# Notebook: nanobody variants against a DUF3617 domain-containing protein

The target is a DUF3617 domain-containing protein from Pseudomonadota.

Target sequence: MKHATPTALLCALVAALALPSAQAQSTLVKRKPGLWEVRQTHQSGQVSGQQMPSNKEMEAALATMTPAQRKQVEQTMRERGLGLSQKPGTMRYCLSPQMAERDPLSQPPDPSMKCDHKVDPVSGTEARFSFTCTGDQGAIKGDGRGWDLTAEGYKTSMAMQGTINGEPVSMKMEQSGRWLGSDCKGLKPLSP

Starting nanobody: QVQLVESGGGLVQVGGSLRLSCVVSGSDPGFLSVGWYRQAPGKRREMVADIRYDGSTNYAGSVKGRFTISRDNAKKTSYLQMNNVKPEDTGVYYCRLFFLGFYWGQGTQVTVSS

Predicted complex (target, then binder):
């Protein structure tokens, strides 16, 4: 019985937010724990050659959801520790104190994958990063940079490619994040 | 659940034309990106064309200039116009909808005879 749920690709997008190595943290500003909002400001790529929708297309499609469809999407996201924001193109997540001590730029796309991360600070507010991950679902690698890194905000840009569940994947993503407060409003911290 | 139904397949002579349709129905989350794939005998499924919500398209090199993908958003339907078909175009053609995941159709057989 195969069947990828409708949420599989959405989970891959969130994976860019979780993760990694403690040693690089000594030179970068640590994020505050609590409730964060992340906005996907760019998305492009292909899965087995089929182009992914742009942010504008995603926003247009989400605006056409019925209330019942929207409730189903929100429930699925919440089961994975994500909150759908009222603002278009944004999501919320809860960062635990333990995860806040980690490097903000090293996060595995899937907890079942083993990843080697490298984070190379450029300054206290900017770094480059790369990762190589392997697991039963396949293998991916990617690289990017983070900038405007503060305790309350970040911007990232990354590209990755590989194979997931037998399908070639090539993706680029840009995101911005901002801290909303210490109270996670009932969201559970993201699973690593 | 979203349902995708392909139609329009059949037997076509080399150099001929065929038009495939893919209708999306059910309680769908939206009609975003639609891709057409094919699976030739003994091969894995491969992408041949896709079309995004705004009408922009992408084609595999093997079909560029011969196949045309289009969409009718009001009917939630994608079309694949196959012109100047070749023996290597033989296979089962599937449509695939992307929206918060992927949904596949059941497929329609295209057989190119010489």
């Amino acid at each position: 019985m195969k069947h990828a749920t409708p949420t599989a690709l959405l989970c891959a997008l969130v994976a860019a937010l979780a993760l990694p190595s403690a040693q690089a943290q000594s030179t970068l500003v640590k994020r505050k724990p609590g409730l964060w909002e992340v906005r996907q400001t760019h998305q492009s790529g292909q899965v087995s050659g089929q182009q992914m929708p742009s942010n504008k297309e995603m926003e247009a499609a989400l605006a056409t959801m019925t209330p019942a469809q929207r409730k189903q999407v929100e429930q699925t996201m919440r089961e994975r520790g994500l909150g759908l924001s009222q603002k278009p193109g944004t999501m919320r997540y809860c960062l635990s104190p333990q995860m806040a001590e980690r490097d903000p730029l090293s996060q595995p796309p899937d907890p079942s994958m083993k990843c080697d991360h490298k984070v190379d600070p450029v300054s206290g507010t900017e770094a480059r990063f790369s990762f190589t991950c392997t697991g039963d679902q396949g293998a991916i690698k990617g690289d990017g940079r983070g900038w405007d890194l503060t305790a309350e905000g970040y911007k990232t840009s990354m590209a990755m490619q590989g194979t997931i569940n037998g399908e070639p994947v090539s993706m680029k993503m840009e995101q911005s994040g901002r801290w909303l407060g210490s109270d996670c409003k009932g969201l559970k911290p993201l699973s690593p | 659940q979203v349902q995708l139904v392909e139609s329009g397949g059949g037997l076509v002579q080399v150099g001929g034309s065929l038009r495939l349709s893919c209708v999306v129905s059910g309680s769908d989350p939206g009609f975003l990106s639609v891709g057409w794939y094919r699976q030739a005998p003994g091969k894995r499924r491969e992408m041949v064309a896709d079309i995004r919500y705004d009408g922009s398209t992408n084609y595999a090199g093997s079909v560029k200039g011969r196949f045309t993908i289009s969409r009718d958003n009001a009917k939630k339907t994608s079309y694949l116009q196959m012109n100047n078909v070749k023996p290597e175009d033989t296979g089962v053609y599937y449509c695939r909808l992307f929206f918060l995941g992927f949904y596949w159709g059941q497929g329609t057989q295209v057989t190119v005879s010489s």

Every structure and every outcome below is computed, a model's estimate of binding and not a measurement; residues are numbered sequentially along each chain.

## F98Y with Y103F

Introduced into the binder together, F98Y and Y103F give an affinity that is predicted to be badly compromised relative to the parent sequence, the best design so far. Both positions are in CDR3. In the parent, the binder's F98 packs against L9 and P53 of the target, and its Y103 against the target's P6. The model places neither new side chain reliably. One swap adds a hydroxyl to a ring in nonpolar surroundings and the other removes one, so a polarity mismatch may contribute, but the pair cannot be separated. The parent stays unchanged.

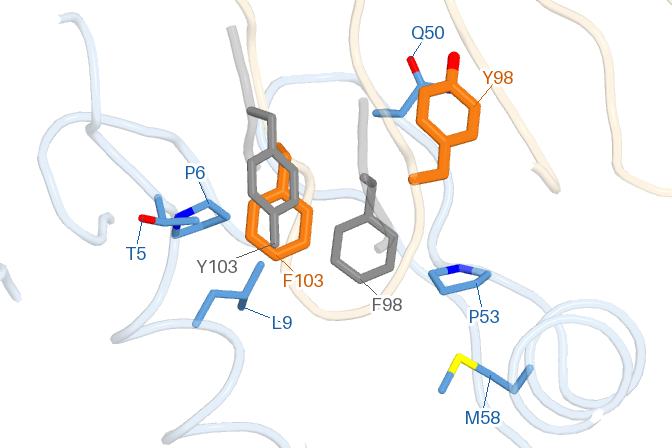
Close-up of F98Y and Y103F, with the old side chains gray, the new ones orange and target residues blue, including P6, L9 and P53. Here and below, any dashes link polar atoms that lie close in one sampled model; the discussion ignores those that don't recur across predictions.

## L32I with S33L

L32I with S33L: binding is predicted to improve over the parent sequence. These neighbors sit in CDR1. The binder's L32 touches P53, E57, M58 and A61 of the target; I32 keeps all of these but E57. S33 makes hydrogen bonds to Q50 and to the backbone of Q51, whereas L33 gives them up and packs on Q50 and P53. Elsewhere in the binder, Y53 gains packing on A61 and a hydrogen bond to T64. A likely reason is that added nonpolar surface suits P53 and repays the lost polar contacts, though the two swaps are not tested apart. Both are carried forward.

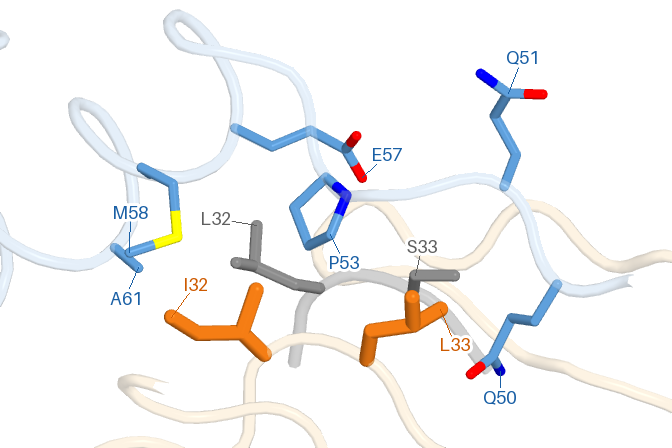
Close-up of L32I and S33L, with target residues Q50, Q51, P53, E57, M58 and A61.

## R96E

R96E leaves the binder a weaker binder, by prediction. In the parent, this CDR3 arginine forms a salt bridge with the target's E167 and hydrogen bonds to Q50 and the backbone of V47. E96 keeps only marginal contact with V47 and Q50, and the binder's W104 loses its hydrogen bond to E167. The probable cause is charge: the swap puts a negative side chain where a positive one had been pairing with a glutamate. R96 stays.

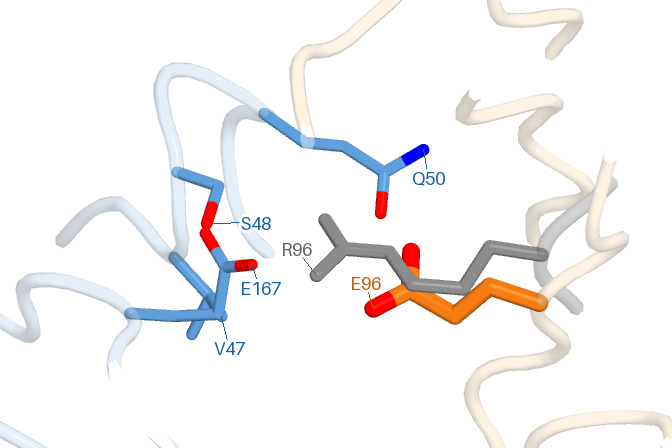
Close-up of R96E, with target residues V47, S48, Q50 and E167.

## R52Y

Predicted binding of R52Y to the target: likely much worse than that of the parent sequence. R52, in CDR2, forms a salt bridge with the target's E57, and its side chain also hydrogen-bonds to the backbone of Q51 and M52. The model settles on no trustworthy position for Y52. Tyrosine is neutral, so it cannot replace the salt bridge, which plausibly accounts for much of the loss. The arginine is kept.

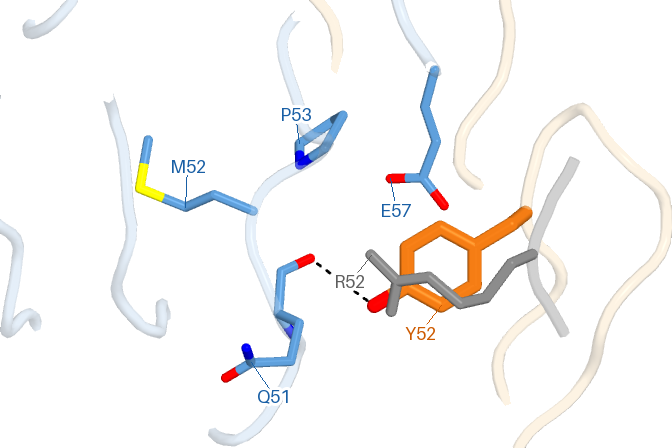
Close-up of R52Y, with target residues Q51, M52, P53 and E57.

## L100G

The L100G variant will, according to the model, lose affinity for the target. L100 is in CDR3, where it lightly touches a broad group of target residues: P6, L10, V73, T76, M77 and R80. The placement of G100 is uncertain. Glycine has no side chain to offer, so the loss of nonpolar surface near V73 and M77 is a reasonable explanation. The parent keeps L100.

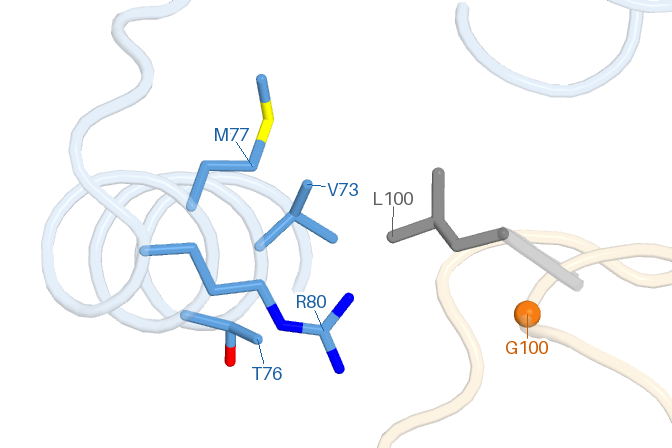
Close-up of L100G, with target residues V73, T76, M77 and R80.

## G35F

The predicted outcome of G35F is a loss of binding to the target. In the parent, G35 of CDR1 only grazes the target's Q50, while F35 packs firmly against it. Other binder residues pay for this: L33 and D50 lose their packing on Q50, and Y37 loses a hydrogen bond to the backbone of S48. M47 and R52 pick up some packing on Q50 and Q51. The large ring probably crowds its neighbors around Q50, so one new contact displaces several. Glycine remains at 35.

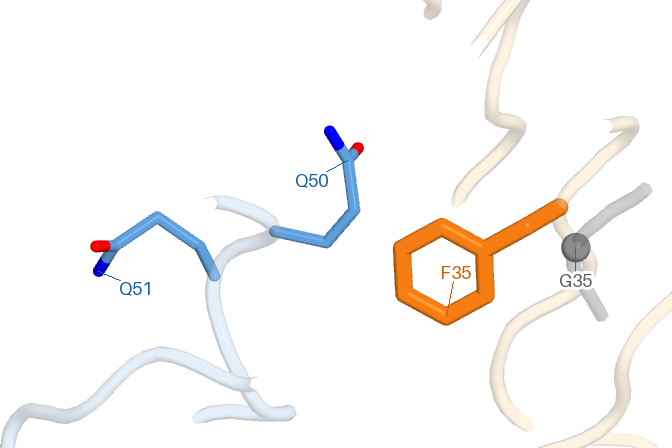
Close-up of G35F, with target residues Q50 and Q51.

## V34A with G101P

Introduced together, V34A in CDR1 and G101P in CDR3 give an affinity that is predicted to be compromised. Both parent residues sit at the edge of the interface, V34 beside the target's Q50 and G101 beside P6 and L9. Neither replacement is modelled with confidence. Alanine is smaller than valine, and proline restricts the backbone where glycine leaves it flexible; either change could matter, but the contacts do not show which does. Neither swap is kept.

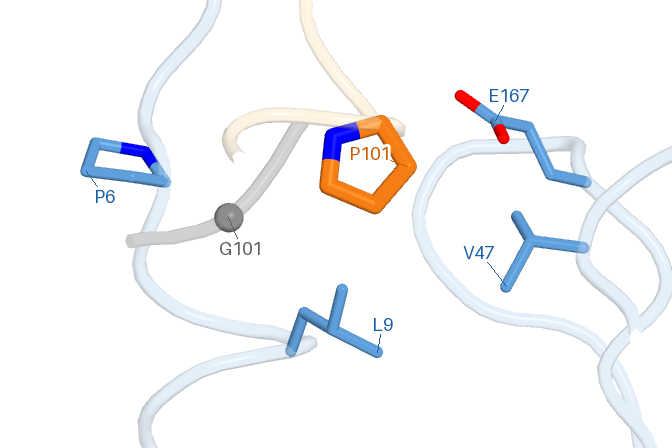
Close-up of G101P laid onto the earlier design's pose, with target residues P6, L9, V47 and E167.

## S27T with D50W

S27T with D50W: binding is predicted to deteriorate sharply versus the parent sequence. In CDR1, S27 makes slight contact with the target's Q72; in CDR2, D50 packs on Q50. Neither new side chain has a dependable placement. S27T is a small change, whereas D50W exchanges a compact charged residue for a bulky aromatic one, so poor fit at 50 is a fair suspicion, not a demonstrated cause. The parent is unchanged.

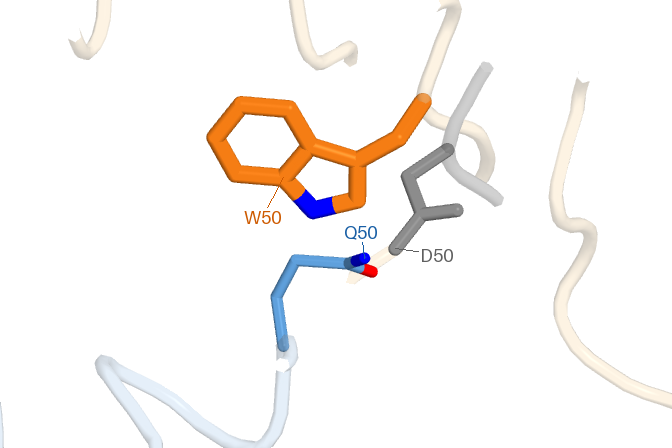
Close-up of D50W, with target residue Q50.

## G30V

G30V leaves the binder a stronger binder, by prediction. G30, in CDR1, has no steady contact with the target. V30 packs on A61, M65 and Q69, all on the target's helical surface. The binder's D28 and F99 also gain packing, on Q69 and Q72, while some contacts by D50, Y103 and Q106 disappear. The natural inference is that a modest nonpolar side chain covers surface beside A61 and M65 that glycine leaves open. V30 joins I32 and L33 in the parent.

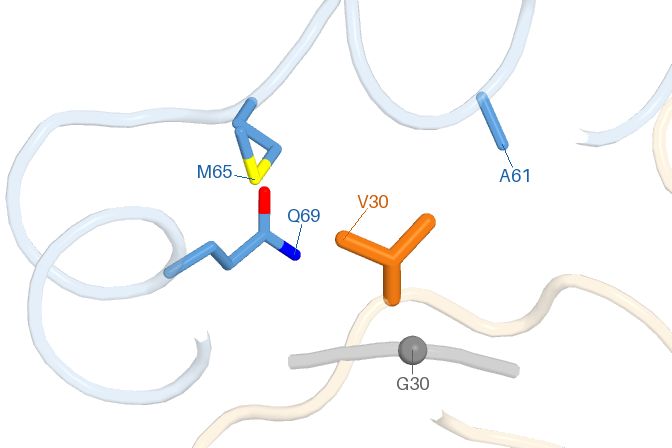
Close-up of G30V, with target residues A61, M65 and Q69.

## I32F

Predicted binding of I32F to the target: likely better than that of the parent sequence. The CDR1 residue I32 packs on P53, M58 and A61 of the target. F32 keeps M58 and A61, gives up P53 and reaches L62. Around it, the binder's D28 gains packing on A68 and F99 on T76, while V30 loses A61 and Y53 loses A60. A larger, aromatic side chain seems to suit this nonpolar helical patch. The parent now carries V30, F32 and L33.

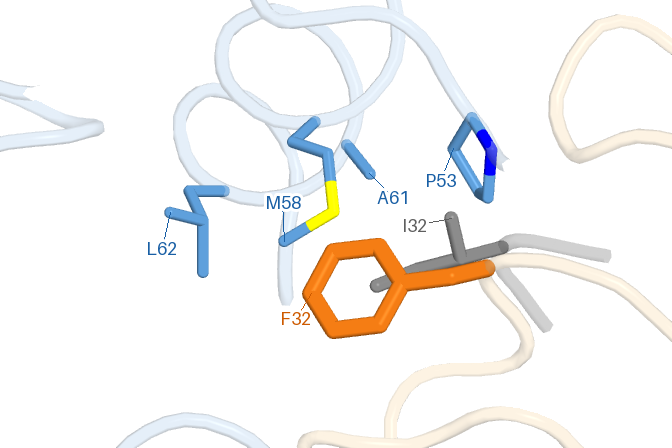
Close-up of I32F, with target residues P53, M58, A61 and L62.

## F102V

The F102V variant will, the model indicates, lose much of its affinity for the target. In CDR3, F102 packs on the target's V47 and M52; V102 holds no lasting contact. Losses spread to other binder residues: R96 no longer forms its salt bridge with E167, P29 loses a backbone hydrogen bond to Q69, and F98 loses M58. Valine is nonpolar too, so size is the likelier problem: it appears too small to fill the space. F102 stays.

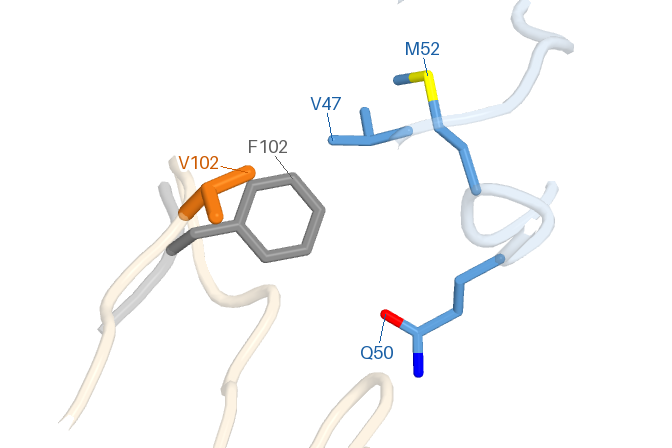
Close-up of F102V, with target residues V47, Q50 and M52.

## Y53Q

The predicted outcome of Y53Q is a large loss of binding to the target. Y53, in CDR2, packs on A61 and hydrogen-bonds to T64 of the target. Q53 still packs on A61 but lacks the bond to T64. F32 shifts from L62 toward P53, and F99 loses Q72. Glutamine is polar yet has no aromatic ring, which may explain why it is a poor substitute here. Tyrosine is retained.

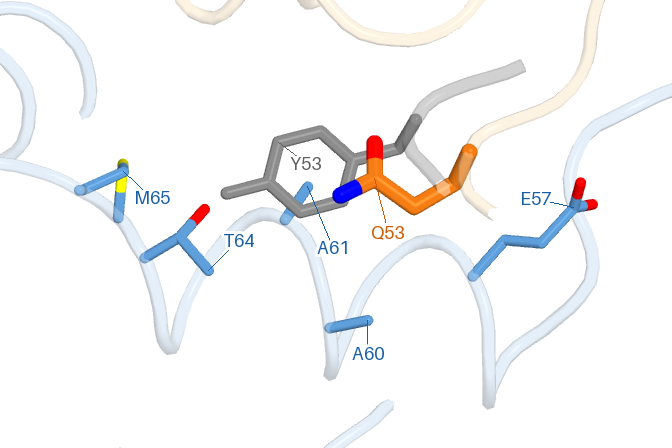
Close-up of Y53Q, with target residues E57, A60, A61, T64 and M65.

## Y53L with F98V

Introduced together, Y53L in CDR2 and F98V in CDR3 give an affinity that is predicted to be severely compromised. L53 keeps the parent's packing on the target's A61 but not the hydrogen bond to T64. V98 still meets P53, while the contacts F98 made with M52 and M58 are gone. The whole pose also shifts. Both swaps remove an aromatic ring, a plausible shared weakness, but their separate costs are unknown. The parent keeps Y53 and F98.

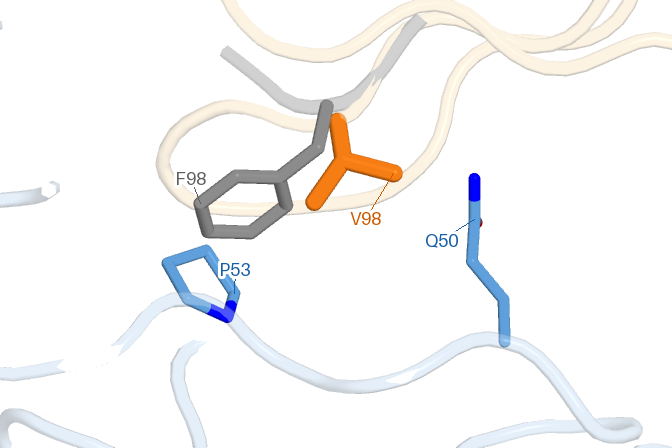
Close-up of F98V, with the old binder laid onto the new pose and target residues Q50 and P53.

## L33E

L33E: binding is predicted to deteriorate greatly versus the parent sequence. L33, in CDR1, packs on Q50 and P53 of the target, and the model offers no firm position for E33. A negative charge is a poor match for nonpolar P53, which probably underlies the result. Leucine stays at 33.

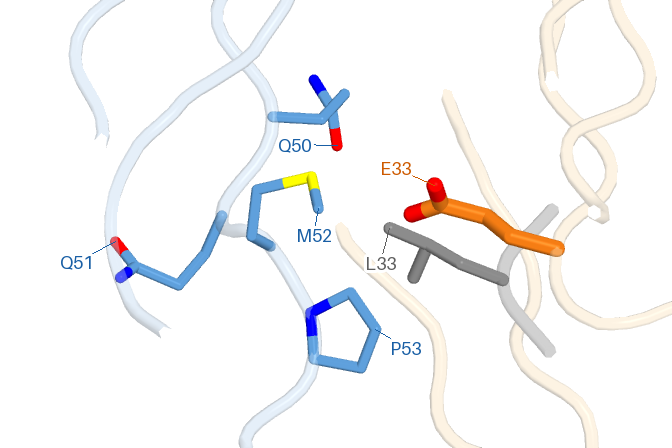
Close-up of L33E, with target residues Q50, Q51, M52 and P53.

## V34Y

V34Y leaves the binder a much weaker binder, by prediction. Valine and tyrosine alike only brush the target's Q50 from this CDR1 position, so direct contact does not explain the drop. Other binder residues do change: D28 loses packing on A68, P29 loses its backbone hydrogen bond to Q69, and Y37 trades a hydrogen bond to Q50 for one to the backbone of S48. Tyrosine's extra bulk may disturb the surrounding loop. V34 remains.

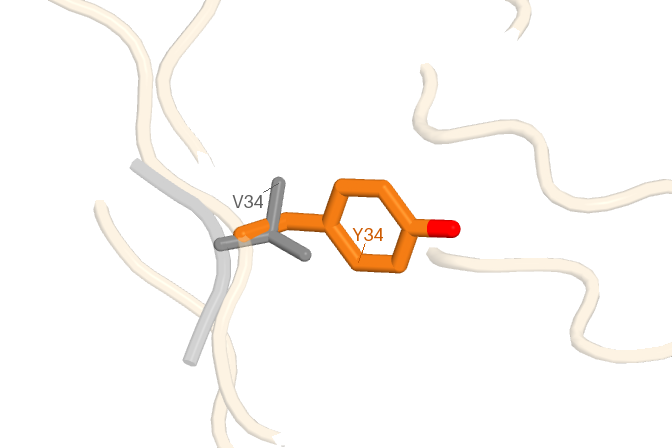
Close-up of V34Y, with the old binder laid onto the new pose and no target residue close enough to be drawn.

## The final design

The overall best design carries G30V, L32F and S33L relative to the start, and its predicted binding is far better than the starting design's.

Final nanobody: QVQLVESGGGLVQVGGSLRLSCVVSGSDPVFFLVGWYRQAPGKRREMVADIRYDGSTNYAGSVKGRFTISRDNAKKTSYLQMNNVKPEDTGVYYCRLFFLGFYWGQGTQVTVSS

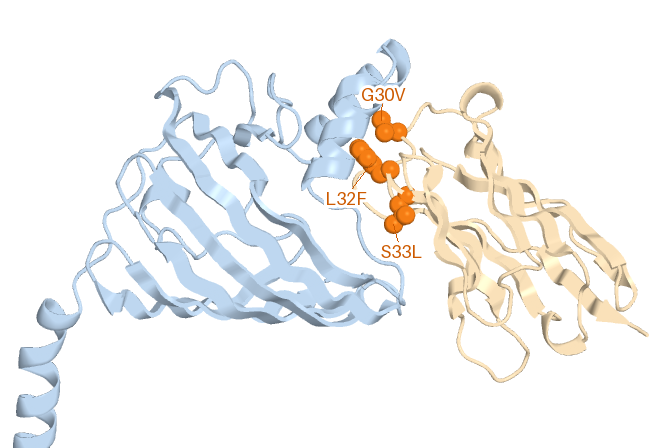
The whole final complex, with the target pale blue, the binder pale orange and the side chains that differ from the start shown as orange spheres.

## What this target wants from a binder

The predictions favor a nonpolar CDR1 set against the target's helical surface: a modest side chain such as valine at 30, phenylalanine at 32 facing M58, A61 and L62, and leucine at 33 near P53. The evidence for leucine is less direct, since it arrived with another swap, but glutamate there is predicted to be costly.

Arginines at 52 and 96 answer the target's acidic E57 and E167; losing the positive charge is predicted to hurt at either position. Tyrosine at 53 combines packing on A61 with a hydrogen bond to T64, and neither replacement tried is predicted to match it, though leucine was tested only alongside F98V. In CDR3, the predictions favor phenylalanine at 102 and a nonpolar side chain at 100. Phenylalanine at 98 also looks worth keeping, although both of its replacements came with a second swap.

What to avoid is bulk at 35 and, apparently, at 34, where contact with the target is slight. Tryptophan at 50 and proline at 101 are also doubtful, but each was tried only in a pair. The broader lesson is that a new contact helps only if the contacts around it survive.